# An antibody Fv against a DUF6522 family protein

The starting design was an antibody Fv set against the strands and loops of a DUF6522 family protein from Roseobacteraceae.

Target sequence: MKLSLANGQVTVDGADLAPLLAMEPDGLRRKMRDGDVRILSETGEGDDAGRQRVTFWTKQWRVRLTCDAEGVVVKQSRARIGP

Starting design: VH: EVQLVESGGGLIQPGGSLRLSCAASGLKIGISLISWVRQAPGKGLEWVSVILGGFQTDYADSVKGRFTISRDNSKNTLYLQMNSLRAEDTAVYYCARTGINSISWGQGTLVTVSS VL: DIQMTQSPSSLSASVGDRVTITCQASQDIVDDLNWYQQKPGKAPKLLIYDADTLRTGVPSRFSGSGSGTDFTFTISSLQPEDIATYYCQQNVDILETFGQGTRLEIK

Backbone model:
Amino acid sequence: MKLSLANGQVTVDGADLAPLLAMEPDGLRRKMRDGDVRILSETGEGDDAGRQRVTFWTKQWRVRLTCDAEGVVVKQSRARIGP
Amino acid sequence: EVQLVESGGGLIQPGGSLRLSCAASGLKIGISLISWVRQAPGKGLEWVSVILGGFQTDYADSVKGRFTISRDNSKNTLYLQMNSLRAEDTAVYYCARTGINSISWGQGTLVTVSS
Amino acid sequence: DIQMTQSPSSLSASVGDRVTITCQASQDIVDDLNWYQQKPGKAPKLLIYDADTLRTGVPSRFSGSGSGTDFTFTISSLQPEDIATYYCQQNVDILETFGQGTRLEIK
């Protein structure tokens, strides 16, 4: 998987993200619109220079994607955090 | 270089209020995960509160309704407003910024709640 | 909240000994576990992230293992400068809770 890097921001295609959050793309769009997805985008510093990471939380899931400077995902993790 | 500097600690009576500040440099707090973590004398680390880039916040159950985390992006400063203080809130309060595979801590500021 | 339970609460060992500390999460946290060292009067120092990955500059005698709910932190050969309190912390949830800590002393 390759993430889009533009203007210091990391973006994930909704079609790639929705399955990771155990939902359909339309369901994801509704949760995003309703503010039910918490998002954190991070740029690496020091030992993590050249890396970027994005984290998504819903009530049920946390998805975390770390990529290199070219947007190539080097780590992907998914954890259930709620019922 | 990331630096976090806490201030605003002191001695206060039970039921009183204090506001802690965490001035940041070398990072933008508006796009970071930054937390308050406290440590009572001789005790372990306890997560207190967190704020995200979108102003979303969470709190430990022990402080909900009494503490409010906030930030001022123009001053690059994180705040913790502590109301209705109790003796069990006595601790060193750290601000901590979680990076990808790193964490930066301030030096801590002591809050003592005592009659 | 995800509860983190460390064992033991304290231990005493001799220089050169292998030291093992365990941490148990109240639910599956995959590998989102950090280990910290805290010396008196100092802020905590991150040693290990992602359960088993040693932070750059941390001596190789420190290691971590585990996934899911059960995690282990090991010092392969205890050194005098390793006297500290050690904490685990989960960062799977936005509420990044800590274990209660393990105080390590040298005999």

Numbering runs sequentially along each chain. Antibody residues are marked heavy or light, and all others belong to the target.

Heavy CDR3 lay against Gly44, Glu45, Asp48 and Arg51 to Arg53, while heavy CDR1 and CDR2 met Leu40 and Arg38. Light-chain aspartates paired with Arg62, Arg64 and Lys75, and light CDR3 rested on Trp57. All structures and effects came from comparing predicted complexes, and none was measured.

## The CDR3 loops and their surroundings

The first candidate carried heavy G26E + I100V. Heavy Gly26 had grazed Glu45, and heavy Ile100 had packed against Gly44, Asp48 and Arg51 to Arg53. Following these mutations, the predicted complex was about equally stable, so the start remained the working design. The glutamate found no steady partner. The valine gave up Arg51 to Arg53 but reached Glu42 and Thr43, perhaps a fair exchange.

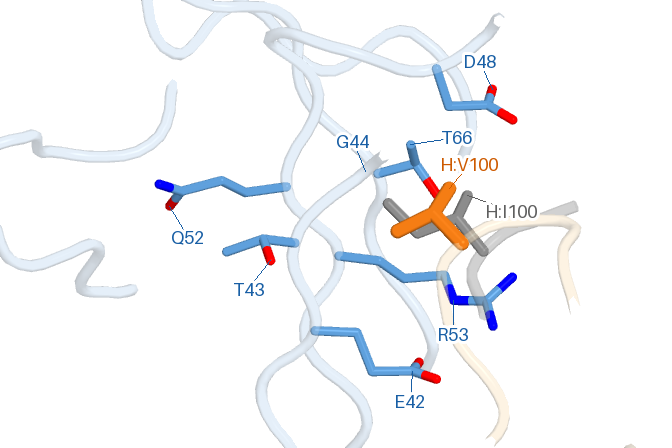
Heavy I100V near Glu42, Gly44, Asp48 and Arg53, with the old side chain gray, the new one orange and target residues blue. Throughout, dashed lines are the polar contacts of just the one model drawn; the text goes by what most predictions agree on, which may be fewer bonds.

Light D93R replaced an aspartate that brushed Trp57 and Ile81. The prediction was reduced binding. The arginine hydrogen-bonded to the Ile81 backbone, but light Val92 lost its backbone bond to Arg62. Positive charge may have been unwelcome so near a basic surface.

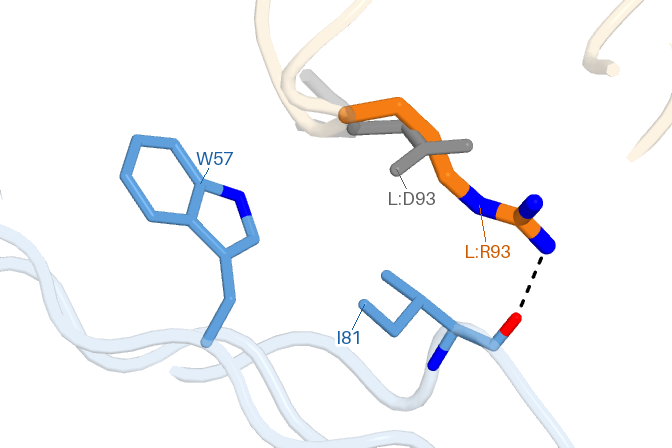
Light D93R with Trp57 and Ile81.

In heavy T98R + light V92N, the threonine had only skimmed Glu42, whereas the valine had packed on Ile81 and made backbone bonds to Trp57 and Arg62. This candidate was predicted to be a far worse binder. The arginine gained nothing, the asparagine lost the Ile81 contact and the Arg62 bond, and light Gln27 released Arg80. Either mutation could have been responsible.

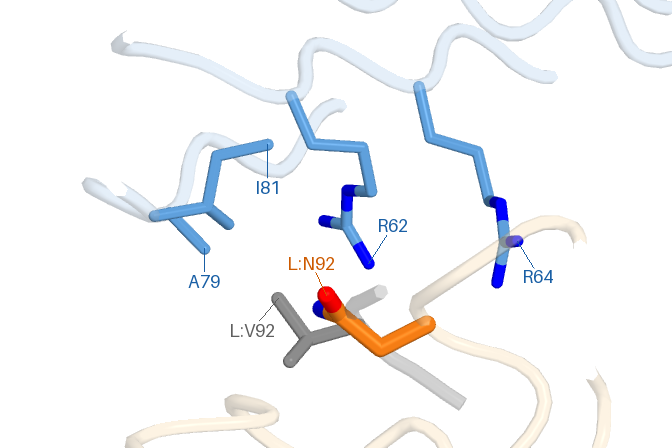
Light V92N with Arg62, Arg64, Ala79 and Ile81.

Light R55E reversed a charge in marginal contact with Asp47. Relative to the working design, the modelled interaction was weaker. The glutamate made no lasting contact, and repulsion from Asp47 may have replaced a loose attraction.

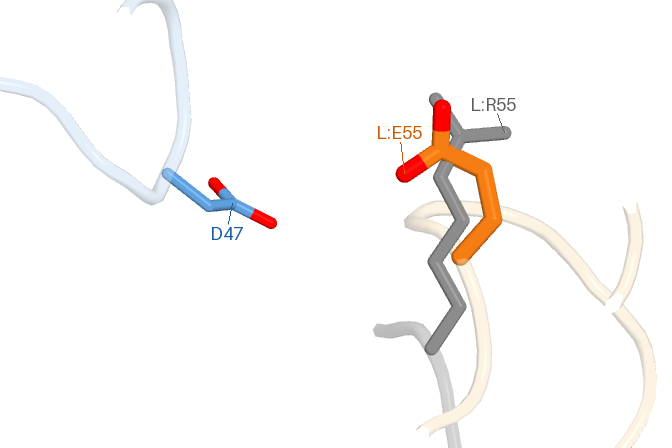
Light R55E with Asp47.

Heavy R97S shortened an arginine that had formed a salt bridge with Glu45. It left predicted binding essentially unchanged and was not kept. The serine had no steady contact, suggesting that the bridge added little, as often happens when ion pairs compete with water.

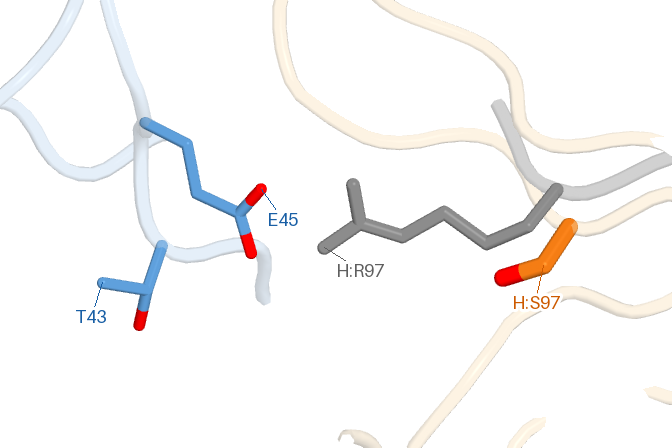
Heavy R97S with Thr43 and Glu45.

Heavy N101L + light D50A altered an asparagine hydrogen-bonded to Asp48 and an aspartate paired with Lys75. The resulting complex was computed to be less stable. The leucine packed broadly from Glu42 to Gly44 and against Asp48, Gln52 and Arg53, but heavy Ile100 lost some packing and the alanine scarcely reached Lys75. The added nonpolar contact apparently did not repay the combined losses.

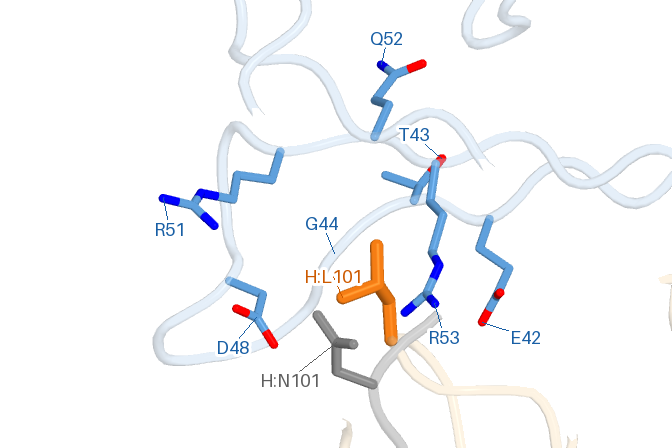
Heavy N101L with Glu42, Asp48 and Arg53, the old binder laid onto the new pose.

## Light CDR1 and the basic patch

Light V30E changed a valine that rested on Ala79. The model called for reduced binding. The glutamate hovered near Arg62 and Ser77 to Ala79 without forming a salt bridge, so a small hydrophobic contact seemed to have been lost for no return.

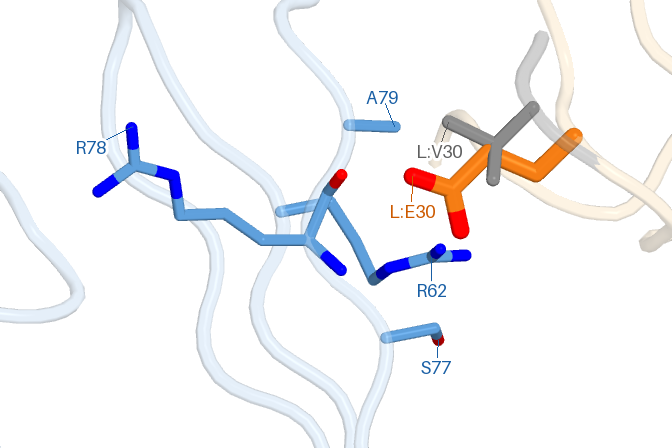
Light V30E with Arg62, Ser77, Arg78 and Ala79.

Heavy I103T + light D32Y combined an isoleucine lacking steady target contact with an aspartate that bridged Arg62 and Arg64. The predicted result was a much poorer binder. The threonine stayed out of contact, while the tyrosine packed and hydrogen-bonded with Arg62 and Ser77 but could not supply the salt bridges.

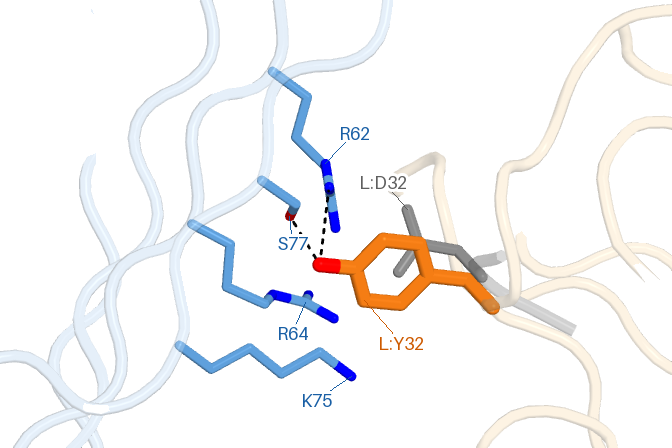
Light D32Y with Arg62, Arg64, Lys75 and Ser77.

The next candidate tested light D32Y alone, at the same partner of Arg62 and Arg64. Against the working design, the computed interaction was far weaker, so this mutation sufficed for a large loss. The tyrosine again met Arg62 and Ser77, and the backbone bonds from light Asn91 to Arg64 and light Val92 to Arg62 disappeared. The compact carboxylate probably both neutralized the arginines and held them in place for light CDR3.

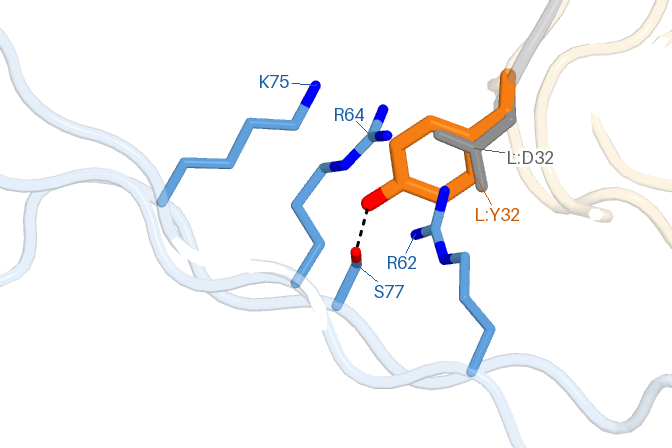
Light D32Y, as a single mutation, with Arg62, Arg64 and Ser77.

## Heavy CDR3 and the acidic stretch

Heavy I100A + light I94V trimmed the isoleucine lying between Gly44 and Arg53 and the one lying on Arg38 and Trp57. The pair weakened predicted binding. The alanine made only a backbone bond to Glu42, and the valine kept Trp57 but lost Arg38. Reduced packing was the likely cause, though the share of each site was unresolved.

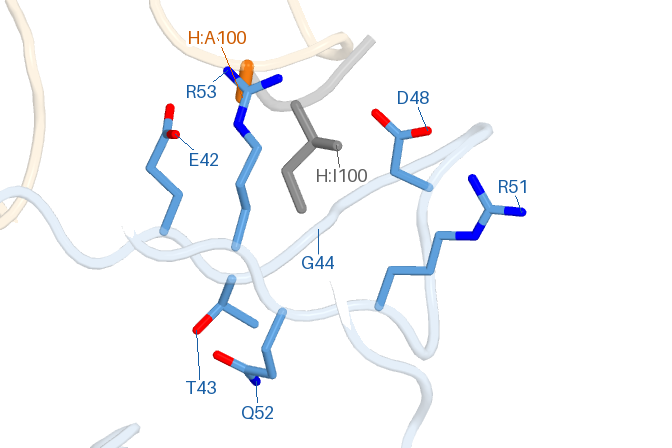
Heavy I100A with Glu42, Gly44, Asp48 and Arg53.

Heavy N101E put an acid in place of the amide that bonded to Asp48. The modelled complex became less stable. The backbone bond survived, but the side-chain bond gave way to closely spaced negative charges, which presumably repelled each other.

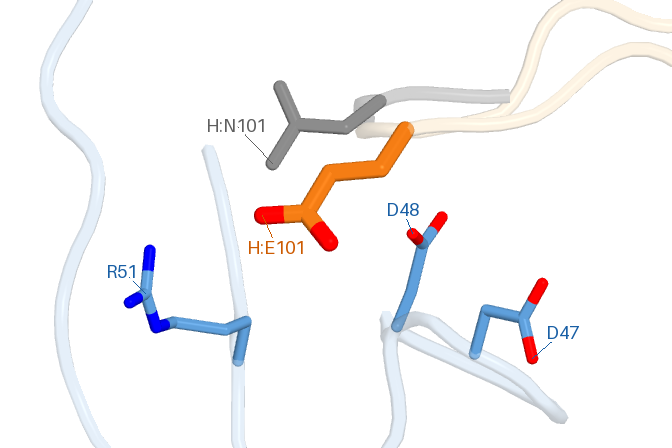
Heavy N101E with Asp47, Asp48 and Arg51.

Heavy I100D substituted the isoleucine that packed on Gly44, Asp48 and Arg51 to Arg53. The forecast was sharply reduced binding. The aspartate abandoned those contacts and sat against the like charge of Glu42, and light Val92 lost its bond to Trp57. Despite the nearby arginines, this site appeared to favor a nonpolar side chain.

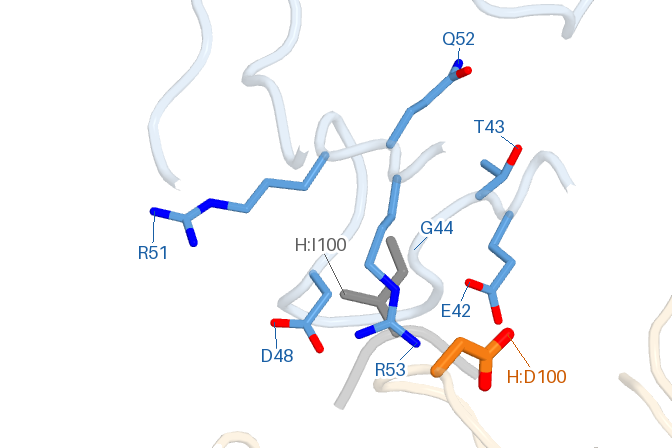
Heavy I100D with Glu42, Asp48, Arg51 and Arg53.

Heavy G99Q added a side chain where glycine had made a backbone bond to Arg53. This candidate was predicted to be a better binder and became the working design. The glutamine bonded to the Thr43 backbone instead. A long, neutral amide plausibly suited this stretch because it could reach a partner without adding charge.

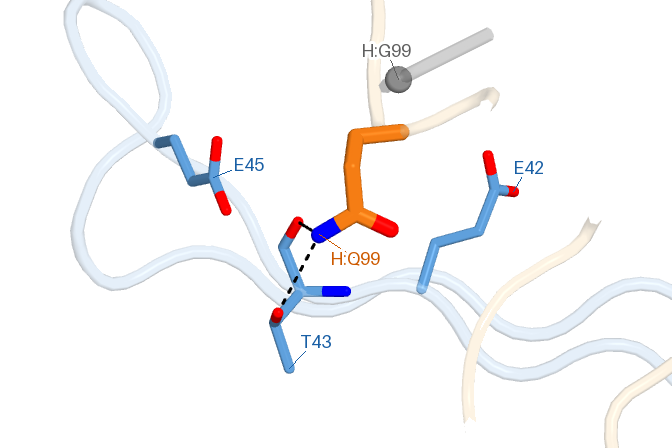
Heavy G99Q with Glu42, Thr43 and Glu45.

Heavy Q99G + N101K reverted that glutamine, then bonded to Thr43, and replaced the asparagine bonded to Asp48. Compared with the working design, the predicted interaction was weaker. The Thr43 bond vanished, and heavy Ile100 left Gly44. The lysine touched Asp48 but formed no salt bridge and lay close to Arg51. The reversion alone might have explained the decline.

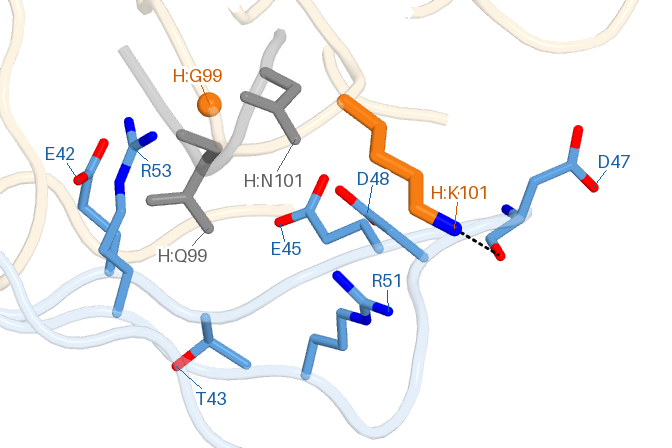
Heavy Q99G + N101K with Thr43, Asp48 and Arg51.

## Heavy CDR1 and CDR2 along the Leu40 strand

Heavy L33N + G53N changed a leucine lying on Leu40 and a glycine with no steady contact. Together they strengthened predicted binding and joined heavy G99Q in the working design. Heavy Asn33 still touched Leu40, heavy Asn53 bonded to the Ser41 backbone, heavy Leu52 gained Leu40, and heavy Gln56 bonded to the backbone of Val37 and Ile39. A closer fit along the strand apparently outweighed the losses, which included the salt bridge from heavy Asp58 to Arg38 and the bond from heavy Gln99 to the Thr43 backbone. Neither mutation was tested alone.

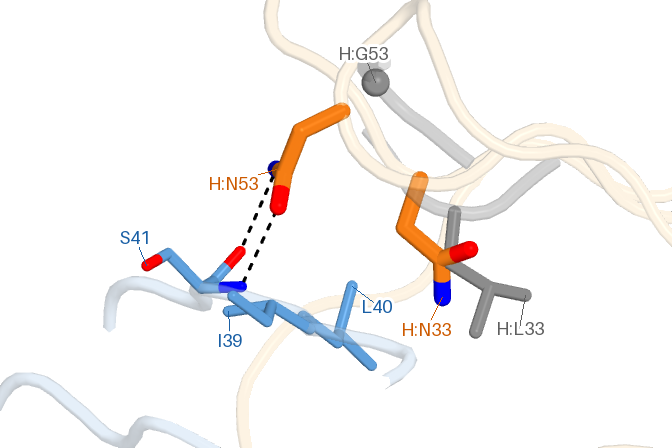
Heavy L33N + G53N with Ile39, Leu40 and Ser41.

Heavy L52V shortened the leucine that now spanned Arg38 and Leu40. The complex was predicted to be less stable. The valine reached only Leu40, heavy Asn53 lost its packing on Ser41, and heavy Gln56 released Val37. New hydrogen bonds and a restored heavy Asp58 salt bridge did not compensate, suggesting that the reach of leucine mattered.

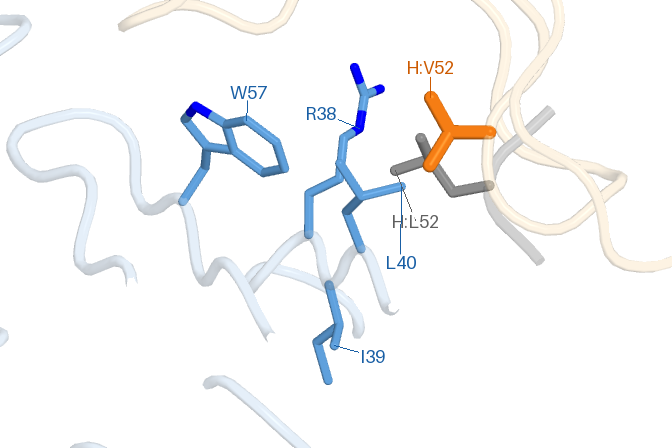
Heavy L52V with Arg38, Ile39, Leu40 and Trp57.

## The contacts at Asp48 and Ala79

Heavy N101Q lengthened the amide hydrogen-bonded to Asp48. The computed verdict was no real effect on binding, and the working design stood. The glutamine packed on Asp48 and bonded to it through the backbone, while neighboring contacts rearranged around Glu42 and Thr43. Another neutral amide seemed acceptable here.

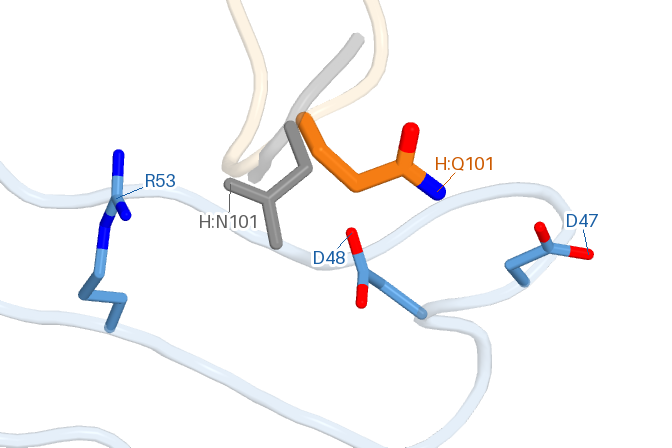
Heavy N101Q with Asp47, Asp48 and Arg53.

Light V30E was tried again on the current working design, where the valine still rested on Ala79. This time it was predicted to be roughly neutral, and it was not adopted. The glutamate only brushed Ser77 and Arg78, light Asn91 gained a backbone bond to Arg62, and heavy Arg97 lost its bridge to Glu45. These contacts did not clearly explain the difference from the earlier result.

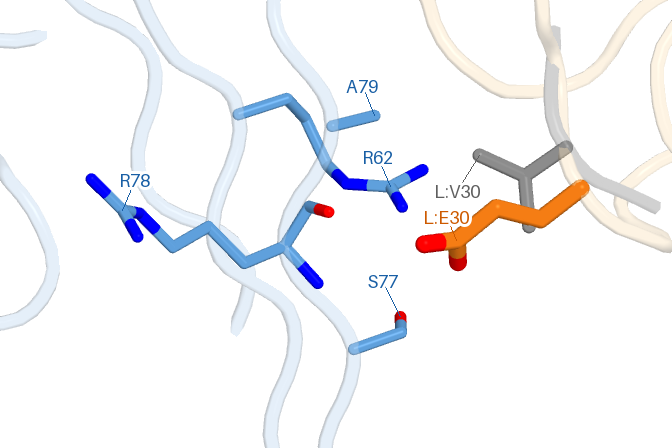
Light V30E with Arg62, Ser77, Arg78 and Ala79.

## The interface as a whole

The best design carried heavy L33N + G53N + G99Q and the original light chain. It was predicted to bind better than the start, and its interface was modelled with confidence.

Final design: VH: EVQLVESGGGLIQPGGSLRLSCAASGLKIGISNISWVRQAPGKGLEWVSVILNGFQTDYADSVKGRFTISRDNSKNTLYLQMNSLRAEDTAVYYCARTQINSISWGQGTLVTVSS VL: DIQMTQSPSSLSASVGDRVTITCQASQDIVDDLNWYQQKPGKAPKLLIYDADTLRTGVPSRFSGSGSGTDFTFTISSLQPEDIATYYCQQNVDILETFGQGTRLEIK

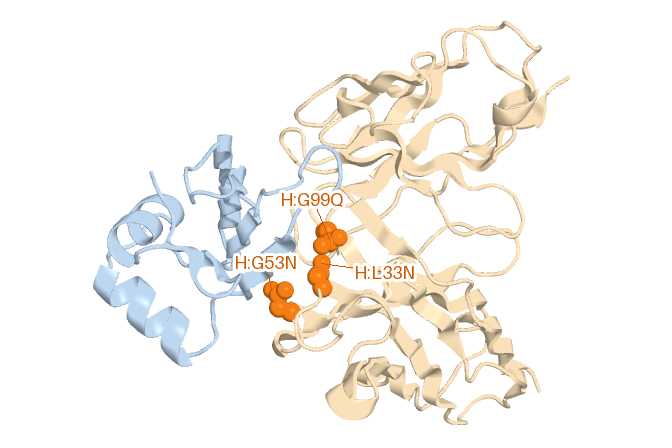
The final complex, with the target pale blue, the binder pale orange and side chains that differ from the start as orange spheres.

On the light chain, the predictions favored a small acid, light Asp32, against Arg62 and Arg64. On the heavy chain, they favored branched hydrophobic residues: isoleucine or perhaps valine at heavy 100, and leucine at heavy 52 to span Arg38 and Leu40. Neutral amides suited heavy 99 beside Thr43, heavy 101 beside Asp48 and, as a pair, heavy 33 and 53 along Leu40 and Ser41. Light Asp50, Val92 and Ile94 appeared worth keeping, though each was changed only alongside another mutation.

The predictions disfavored acids at heavy 100, heavy 101 and light 55, arginine at light 93, and tyrosine at light 32. Salt bridges were not equally valuable, since those from heavy Arg97 and heavy Asp58 seemed dispensable. Overall, the models favored complementary charge at the basic patch, and close packing with uncharged hydrogen bonding along the stretch from Arg38 to Asp48.